# Substitutions in a helical minibinder against an Enterobacterales hemagglutinin

The target is a hemagglutinin from Enterobacterales, possibly a single domain of it. Its binding site spans strands and loops rich in lysines and polar side chains.

Target sequence: MGEFFKQSGFGGQMKTNSQKTNQIFQGQSVYQAKGTVGDHIAKGDKYYLDGLHKDHIEVFDSKGKVKAVLNLDGSYNDSKTANAIKEGRRLPK

Starting binder, with 67 residues and two helices: DEDDDDDEIDDLFDAIILALFDLHSLAIANASGGDAELIEDAFNELYNQLYDEQDRVKRARRRARRQ

Structure prediction before any mutation:
């Protein structure tokens, strides 16, 4: 997460709008958006950087229901999002 | 399900946390340089307290329901 936040562009926008939570999921810190970031992250959404390949961001609503999977540039990943929704992925509370 | 009962608690704390984010943005927008750092520190502490309190309330409710 630190290297992603140091990048210009989407990573930097997320850094300025992220509040680190006390939650760890799949070995990654969970963050909560303090404001809207791009087209797919709204204030209150929670997210983490994929721990396995670190090549996408999994986004959940504040209640932990999956909303989207984003590429690191902020673009919507259609196939990964469809799979996450079909699986009913949930961030535990 | 037990998680459904937690949704009400989560809704209340979500509303409080979202309001805290709004207050933080307003306070930072109006702060002078030295005040901005103090405001940031205070809001980080409040956020952490709210997050920990939410977890504490949810655990207490789960214990009561098992009684």
């Amino acid at each position: 997460m630190g290297e992603f936040f140091k990048q210009s562009g989407f990573g930097g926008q997320m850094k300025t709008n992220s509040q680190k939570t006390n939650q760890i999921f799949q070995g990654q810190s969970v963050y909560q958006a303090k404001g809207t970031v791009g087209d797919h992250i709204a204030k209150g959404d929670k997210y983490y950087l994929d721990g396995l390949h670190k090549d996408h961001i999994e986004v959940f609503d504040s209640k932990g229901k999956v909303k989207a999977v984003l590429n690191l540039d902020g673009s919507y990943n259609d196939s990964k999002t469809a799979n996450a929704i079909k699986e009913g992925r949930r961030l535990p509370k | 399900d037990e998680d459904d009962d937690d949704d009400e608690i989560d809704d209340l704390f979500d509303a409080i946390i979202l309001a805290l984010f709004d207050l933080h943005s307003l306070a930072i927008a109006n702060a002078s340089g030295g005040d901005a750092e103090l405001i940031e520190d205070a809001f980080n502490e409040l956020y952490n307290q709210l997050y920990d309190e939410q977890d504490r309330v949810k655990r207490a409710r789960r214990r009561a329901r098992r009684q």

On binder helix 1, F21 lies against target Q19, Q32, K34 and K43, and L18 rests on K43. Binder D11 and D22 form salt bridges with target K63 and K43, and D14 hydrogen-bonds to S62. On helix 2, binder E40 pairs with target K34, while Y47, Y51 and D52 engage target Q19, T21, N22, Q23 and Q32.

All structures, and all verdicts on binding, come from calculation rather than measurement. Each mutant is compared with the parent, the best design so far.

## 1. D7→E + D10→Y + F21→W + R62→S

This mutant underperforms in silico and cannot be placed reliably on the target. Of the replaced residues only F21 makes substantial contact, so tryptophan may be too bulky there, though that substitution is not isolated.

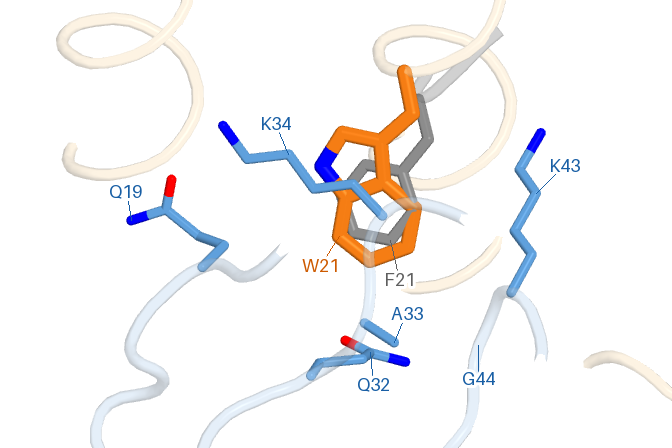
F21→W near target Q19, Q32, K34 and K43, with the old side chain gray, the new one orange and target residues blue. Here and below, any dashes link polar atoms that lie close in one sampled model; the description keeps to bonds found in a majority of the models.

## 2. D14→E

Computed binding is essentially unchanged, and the parent stays. The longer acid keeps the hydrogen bond to target S62 and adds a salt bridge with K63, perhaps too exposed to water to contribute much.

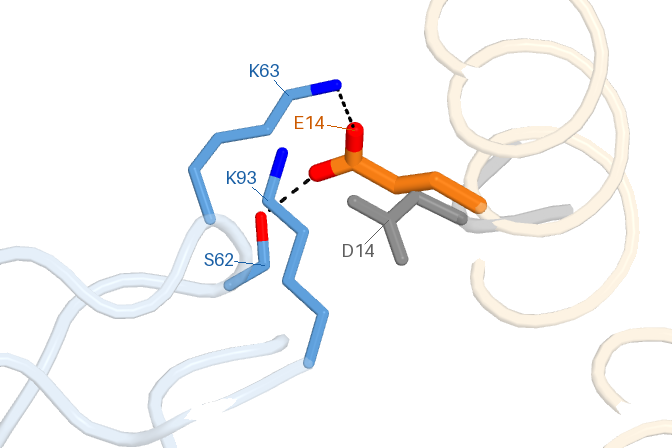
D14→E with target S62, K63 and K93.

## 3. L18→K + D22→L + Y51→Q + Q54→N

The calculation disfavors this combination, leaving its binding mode uncertain. It puts a positive charge beside target K43, removes that lysine's acidic partner and takes away the ring covering target T21 and N22. Any of these could be responsible.

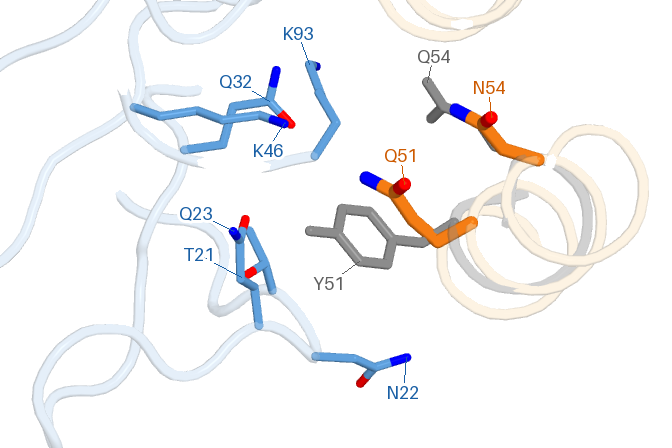
Y51→Q + Q54→N overlaid on the parent's pose, with target T21, N22 and Q23.

## 4. D10→N

Predicted binding holds level, and the substitution is not kept. Acid and amide alike only graze target K93, so this helix 1 charge appears to matter little here.

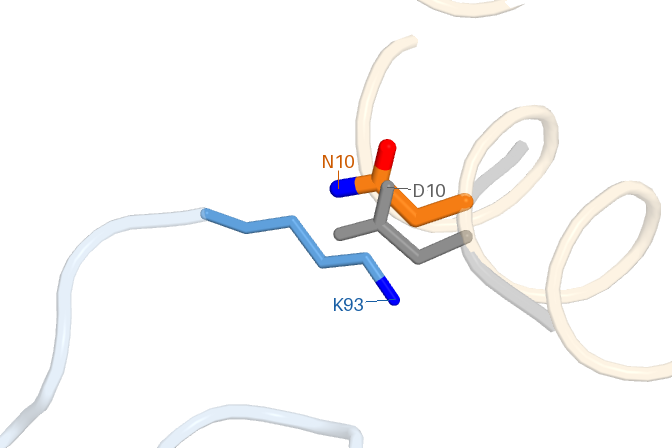
D10→N with target K93.

## 5. D11→T

The mutant matches the parent in silico without replacing it. The salt bridge with target K63 becomes a hydrogen bond, apparently an adequate substitute.

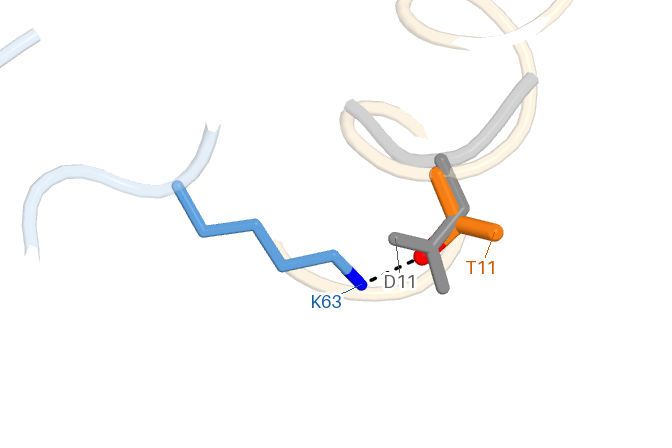
D11→T with target K63.

## 6. L18→H

Computed binding goes down, and no dependable complex emerges. Leucine lies against target K43, and the more polar histidine may be a poorer match for that lysine's hydrocarbon stem.

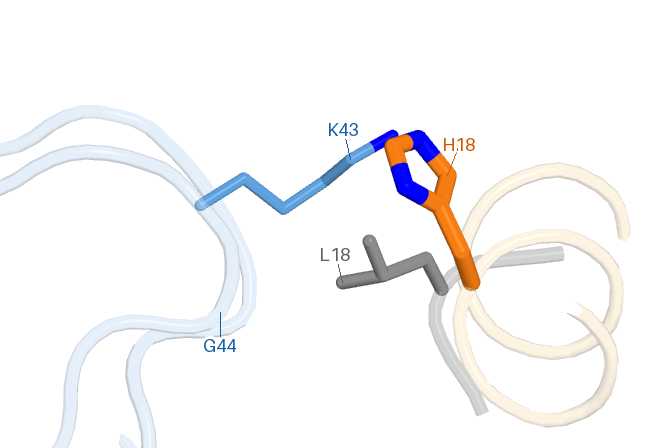
L18→H overlaid on the parent's pose, with target K43 and G44.

## 7. L18→Q

This substitution is also predicted to weaken binding, with the binder's placement unresolved. Together with histidine, glutamine suggests that the contact with target K43 calls for a nonpolar side chain.

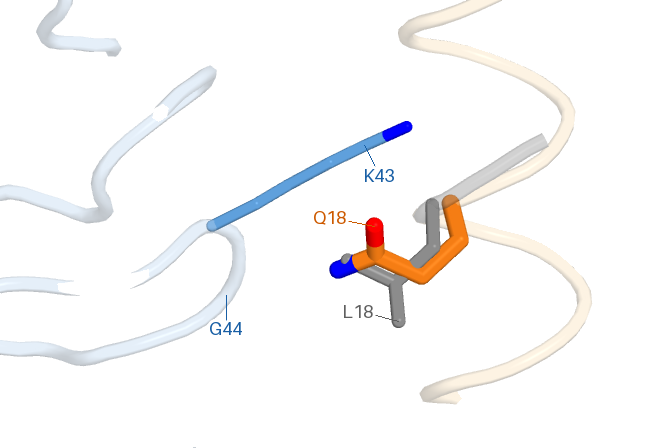
L18→Q with target K43 and G44.

## 8. F21→G + N44→F + Y51→I

The mutant underperforms in silico and has no well-defined bound position. Binder N44 only brushes target Q19, whereas the F21 and Y51 rings make broad contact. Losing them is a plausible cause, and glycine may also loosen helix 1.

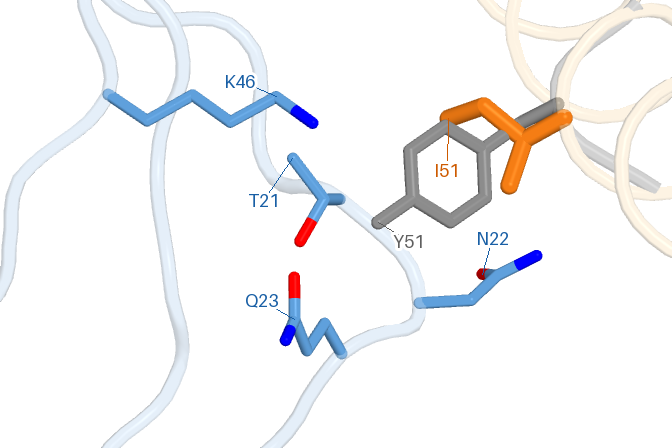
Y51→I overlaid on the parent's pose, with target T21, N22 and Q23.

## 9. D52→N

The calculation shows no clear preference, so the parent stands. The hydrogen bond from this helix 2 residue to target N22 disappears, suggesting that it is dispensable in this design.

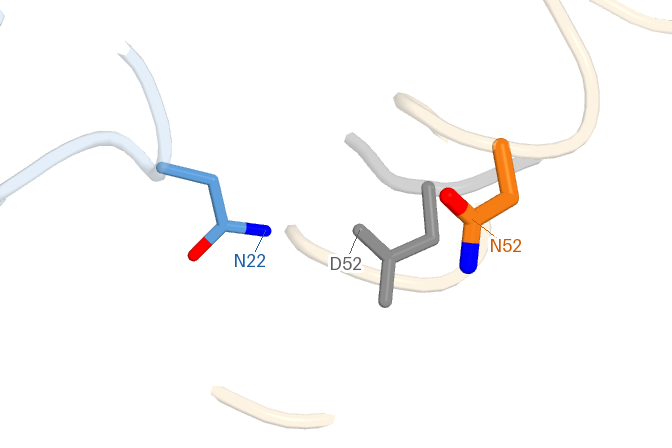
D52→N with target N22.

## 10. D3→M + F21→P + E40→Y

Computed binding falls, and the modelled complex is unreliable. Proline removes the F21 ring and probably distorts helix 1, while tyrosine cannot reproduce the salt bridge from binder E40 to target K34. Their effects cannot be separated.

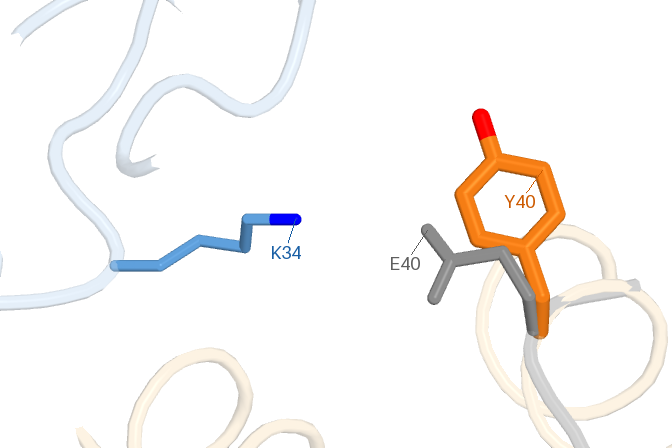
E40→Y overlaid on the parent's pose, with target K34.

## 11. N48→Q

This mutant outperforms the parent in silico by a wide margin and takes its place. On helix 2, asparagine only skims target Q19 and N22. Glutamine, one methylene longer, hydrogen-bonds to the backbone of target K20. A strand backbone moves less than a surface side chain, which may make it a particularly good partner.

The surrounding interface also adjusts. Binder Y51 gains contact with target Q19, and backbone hydrogen bonds appear between Y51 and target N22 and between L18 and target K43. Hydrogen bonds from binder Y47 to target Q32 and from Y51 to target Q23 are lost.

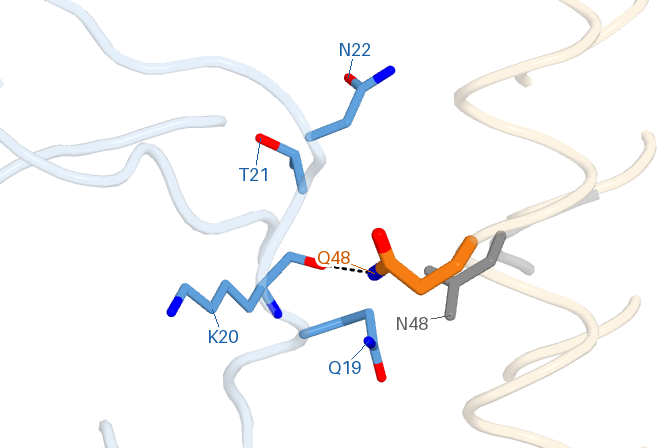
N48→Q with target Q19, K20, T21 and N22.

## 12. E45→A + D55→S + K58→Y

These helix 2 substitutions are disfavored by the calculation. Position 45 stays out of contact, position 55 loses its hydrogen bond to target N22, and Y58 settles against target K93, which lysine had only grazed.

Elsewhere, target K93 trades binder D7 for D6 and D10 as salt-bridge partners. The recently gained L18 backbone bond and the contact of Y51 with target Q19 both vanish, so a shift across the interface may explain the decline.

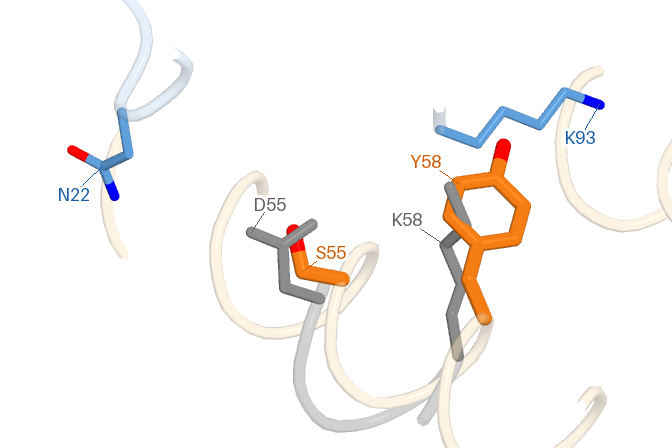
K58→Y + D55→S with target N22 and K93.

## 13. F21→Y + H24→K + Q48→A

Computed binding drops sharply, with no trustworthy bound arrangement. Alanine cannot make the Q48 hydrogen bond to the target K20 backbone, a likely contributor. The mutant also adds a hydroxyl to the F21 ring and a positive charge near target K34, and either could add to the loss.

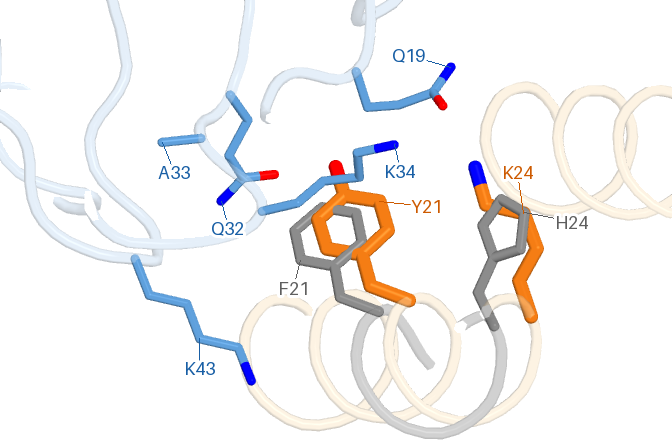
F21→Y + H24→K with target Q19, Q32, K34 and K43.

## 14. L12→E + L18→F + H24→E + N44→S

The combination is predicted to strengthen binding and becomes the parent. Binder E24 lies along target K34 and forms a salt bridge where histidine hardly made contact. S44 turns a glancing contact with target Q19 into a hydrogen bond.

F18 keeps a nonpolar surface against target K43 and G44, though without the backbone bond of L18, and position 12 remains outside the interface. The new polar contacts and the larger ring may all help, but none is tested alone.

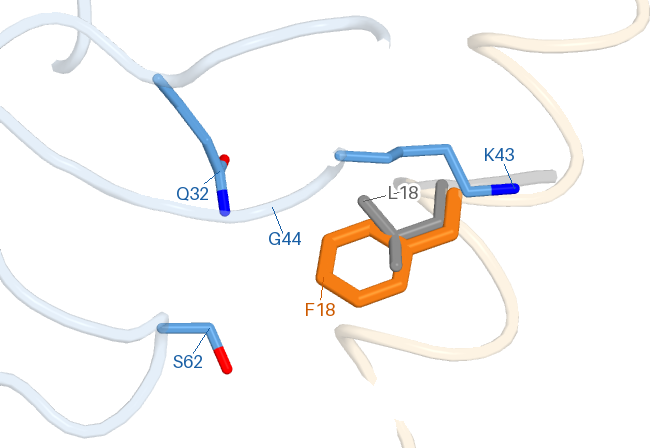
L18→F with target Q32, K43, G44 and S62.

## 15. D1→S + D3→E + D55→S

Computed binding goes up, and these substitutions are carried forward. At the binder's N-terminus, neither S1 nor E3 makes lasting contact. S55 preserves the hydrogen bond to target N22, and binder K58 gains one to the backbone of target K93.

That new bond may account for the gain. In mutant 12, the same serine lost contact with N22, so its behavior seems to depend on the surrounding sequence.

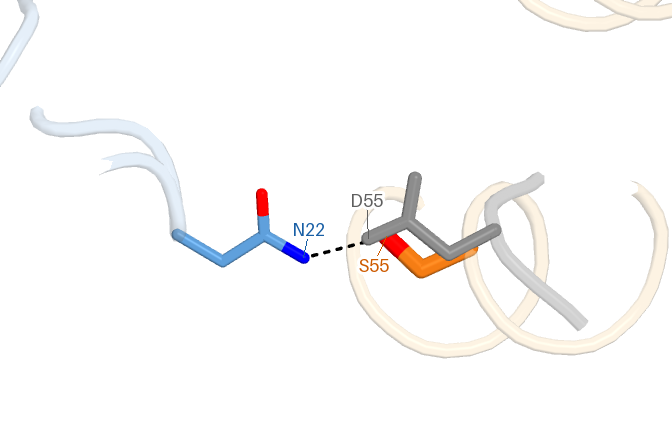
D55→S with target N22.

## 16. D14→E

In the current parent, this substitution again leaves computed binding about the same and is not adopted. As before, glutamate keeps the bond to target S62 and adds a salt bridge with K63, a lysine already paired with binder D11.

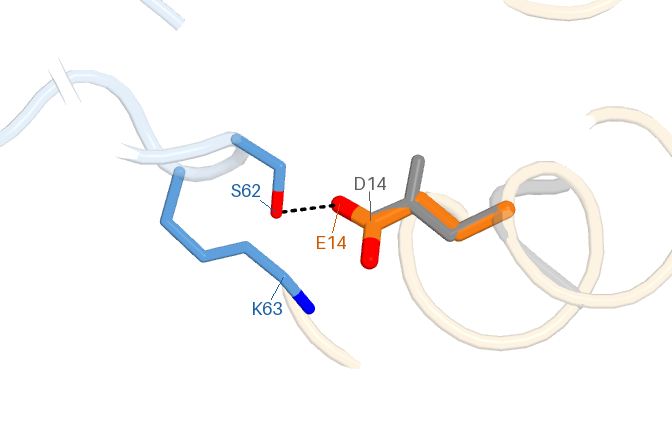
D14→E with target S62 and K63.

## 17. Y47→L + D52→N + K58→Y

The mutant underperforms in silico. L47 still touches target Q19, and N52 still bonds to target N22, but Y58 rests against target K93 without the backbone hydrogen bond that lysine made. Binder D7 also loses its salt bridge with K93, and F21 its contact with target K43.

Both mutants containing K58→Y lose the D7 bridge and are disfavored, which casts suspicion on this substitution without isolating it.

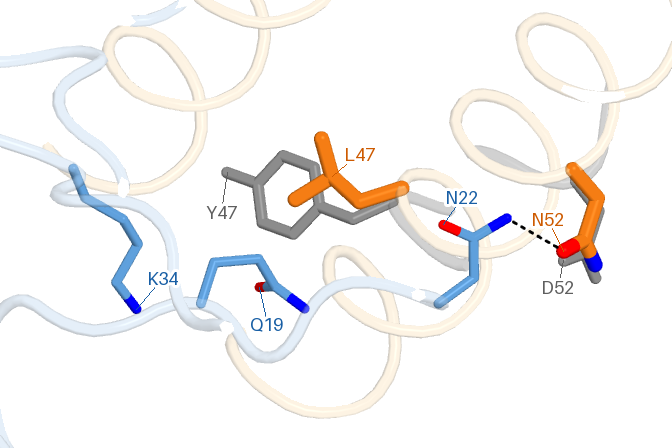
Y47→L + D52→N with target Q19, N22 and K34.

## The final design and the target's preferences

The best design is mutant 15, which far outperforms the start in silico and has a confidently modelled interface. It carries D1→S + D3→E + L12→E + L18→F + H24→E + N44→S + N48→Q + D55→S.

Final sequence: SEEDDDDEIDDEFDAIIFALFDLESLAIANASGGDAELIEDAFSELYQQLYDEQSRVKRARRRARRQ

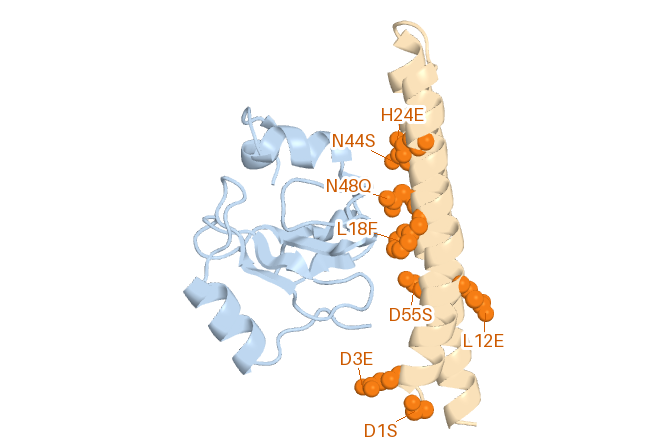
The final complex, with the target pale blue, the binder pale orange and side chains that differ from the start as orange spheres.

The predictions most clearly favor glutamine at binder position 48, long enough to reach the target K20 backbone. The favored designs also keep a nonpolar core: leucine or phenylalanine at 18 against target K43 and G44, F21 among target Q19, Q32, K34 and K43, and Y47 and Y51 over the stretch from target Q19 to N22.

Around this core, binder acids at 7, 11, 22 and 24 meet target K93, K63, K43 and K34, respectively, although threonine at 11 serves about as well in the starting design. Small polar side chains at 52 and 55 bond to target N22, either acid at 14 bonds to target S62, and binder K58 reaches the K93 backbone. An extra salt bridge to K63 brings no predicted gain.

The calculations argue directly against histidine or glutamine at 18. On the weaker evidence of combined substitutions, they also discourage replacing F21, Q48 or Y51, putting tyrosine at 58, and placing positive charges beside target K34 or K43.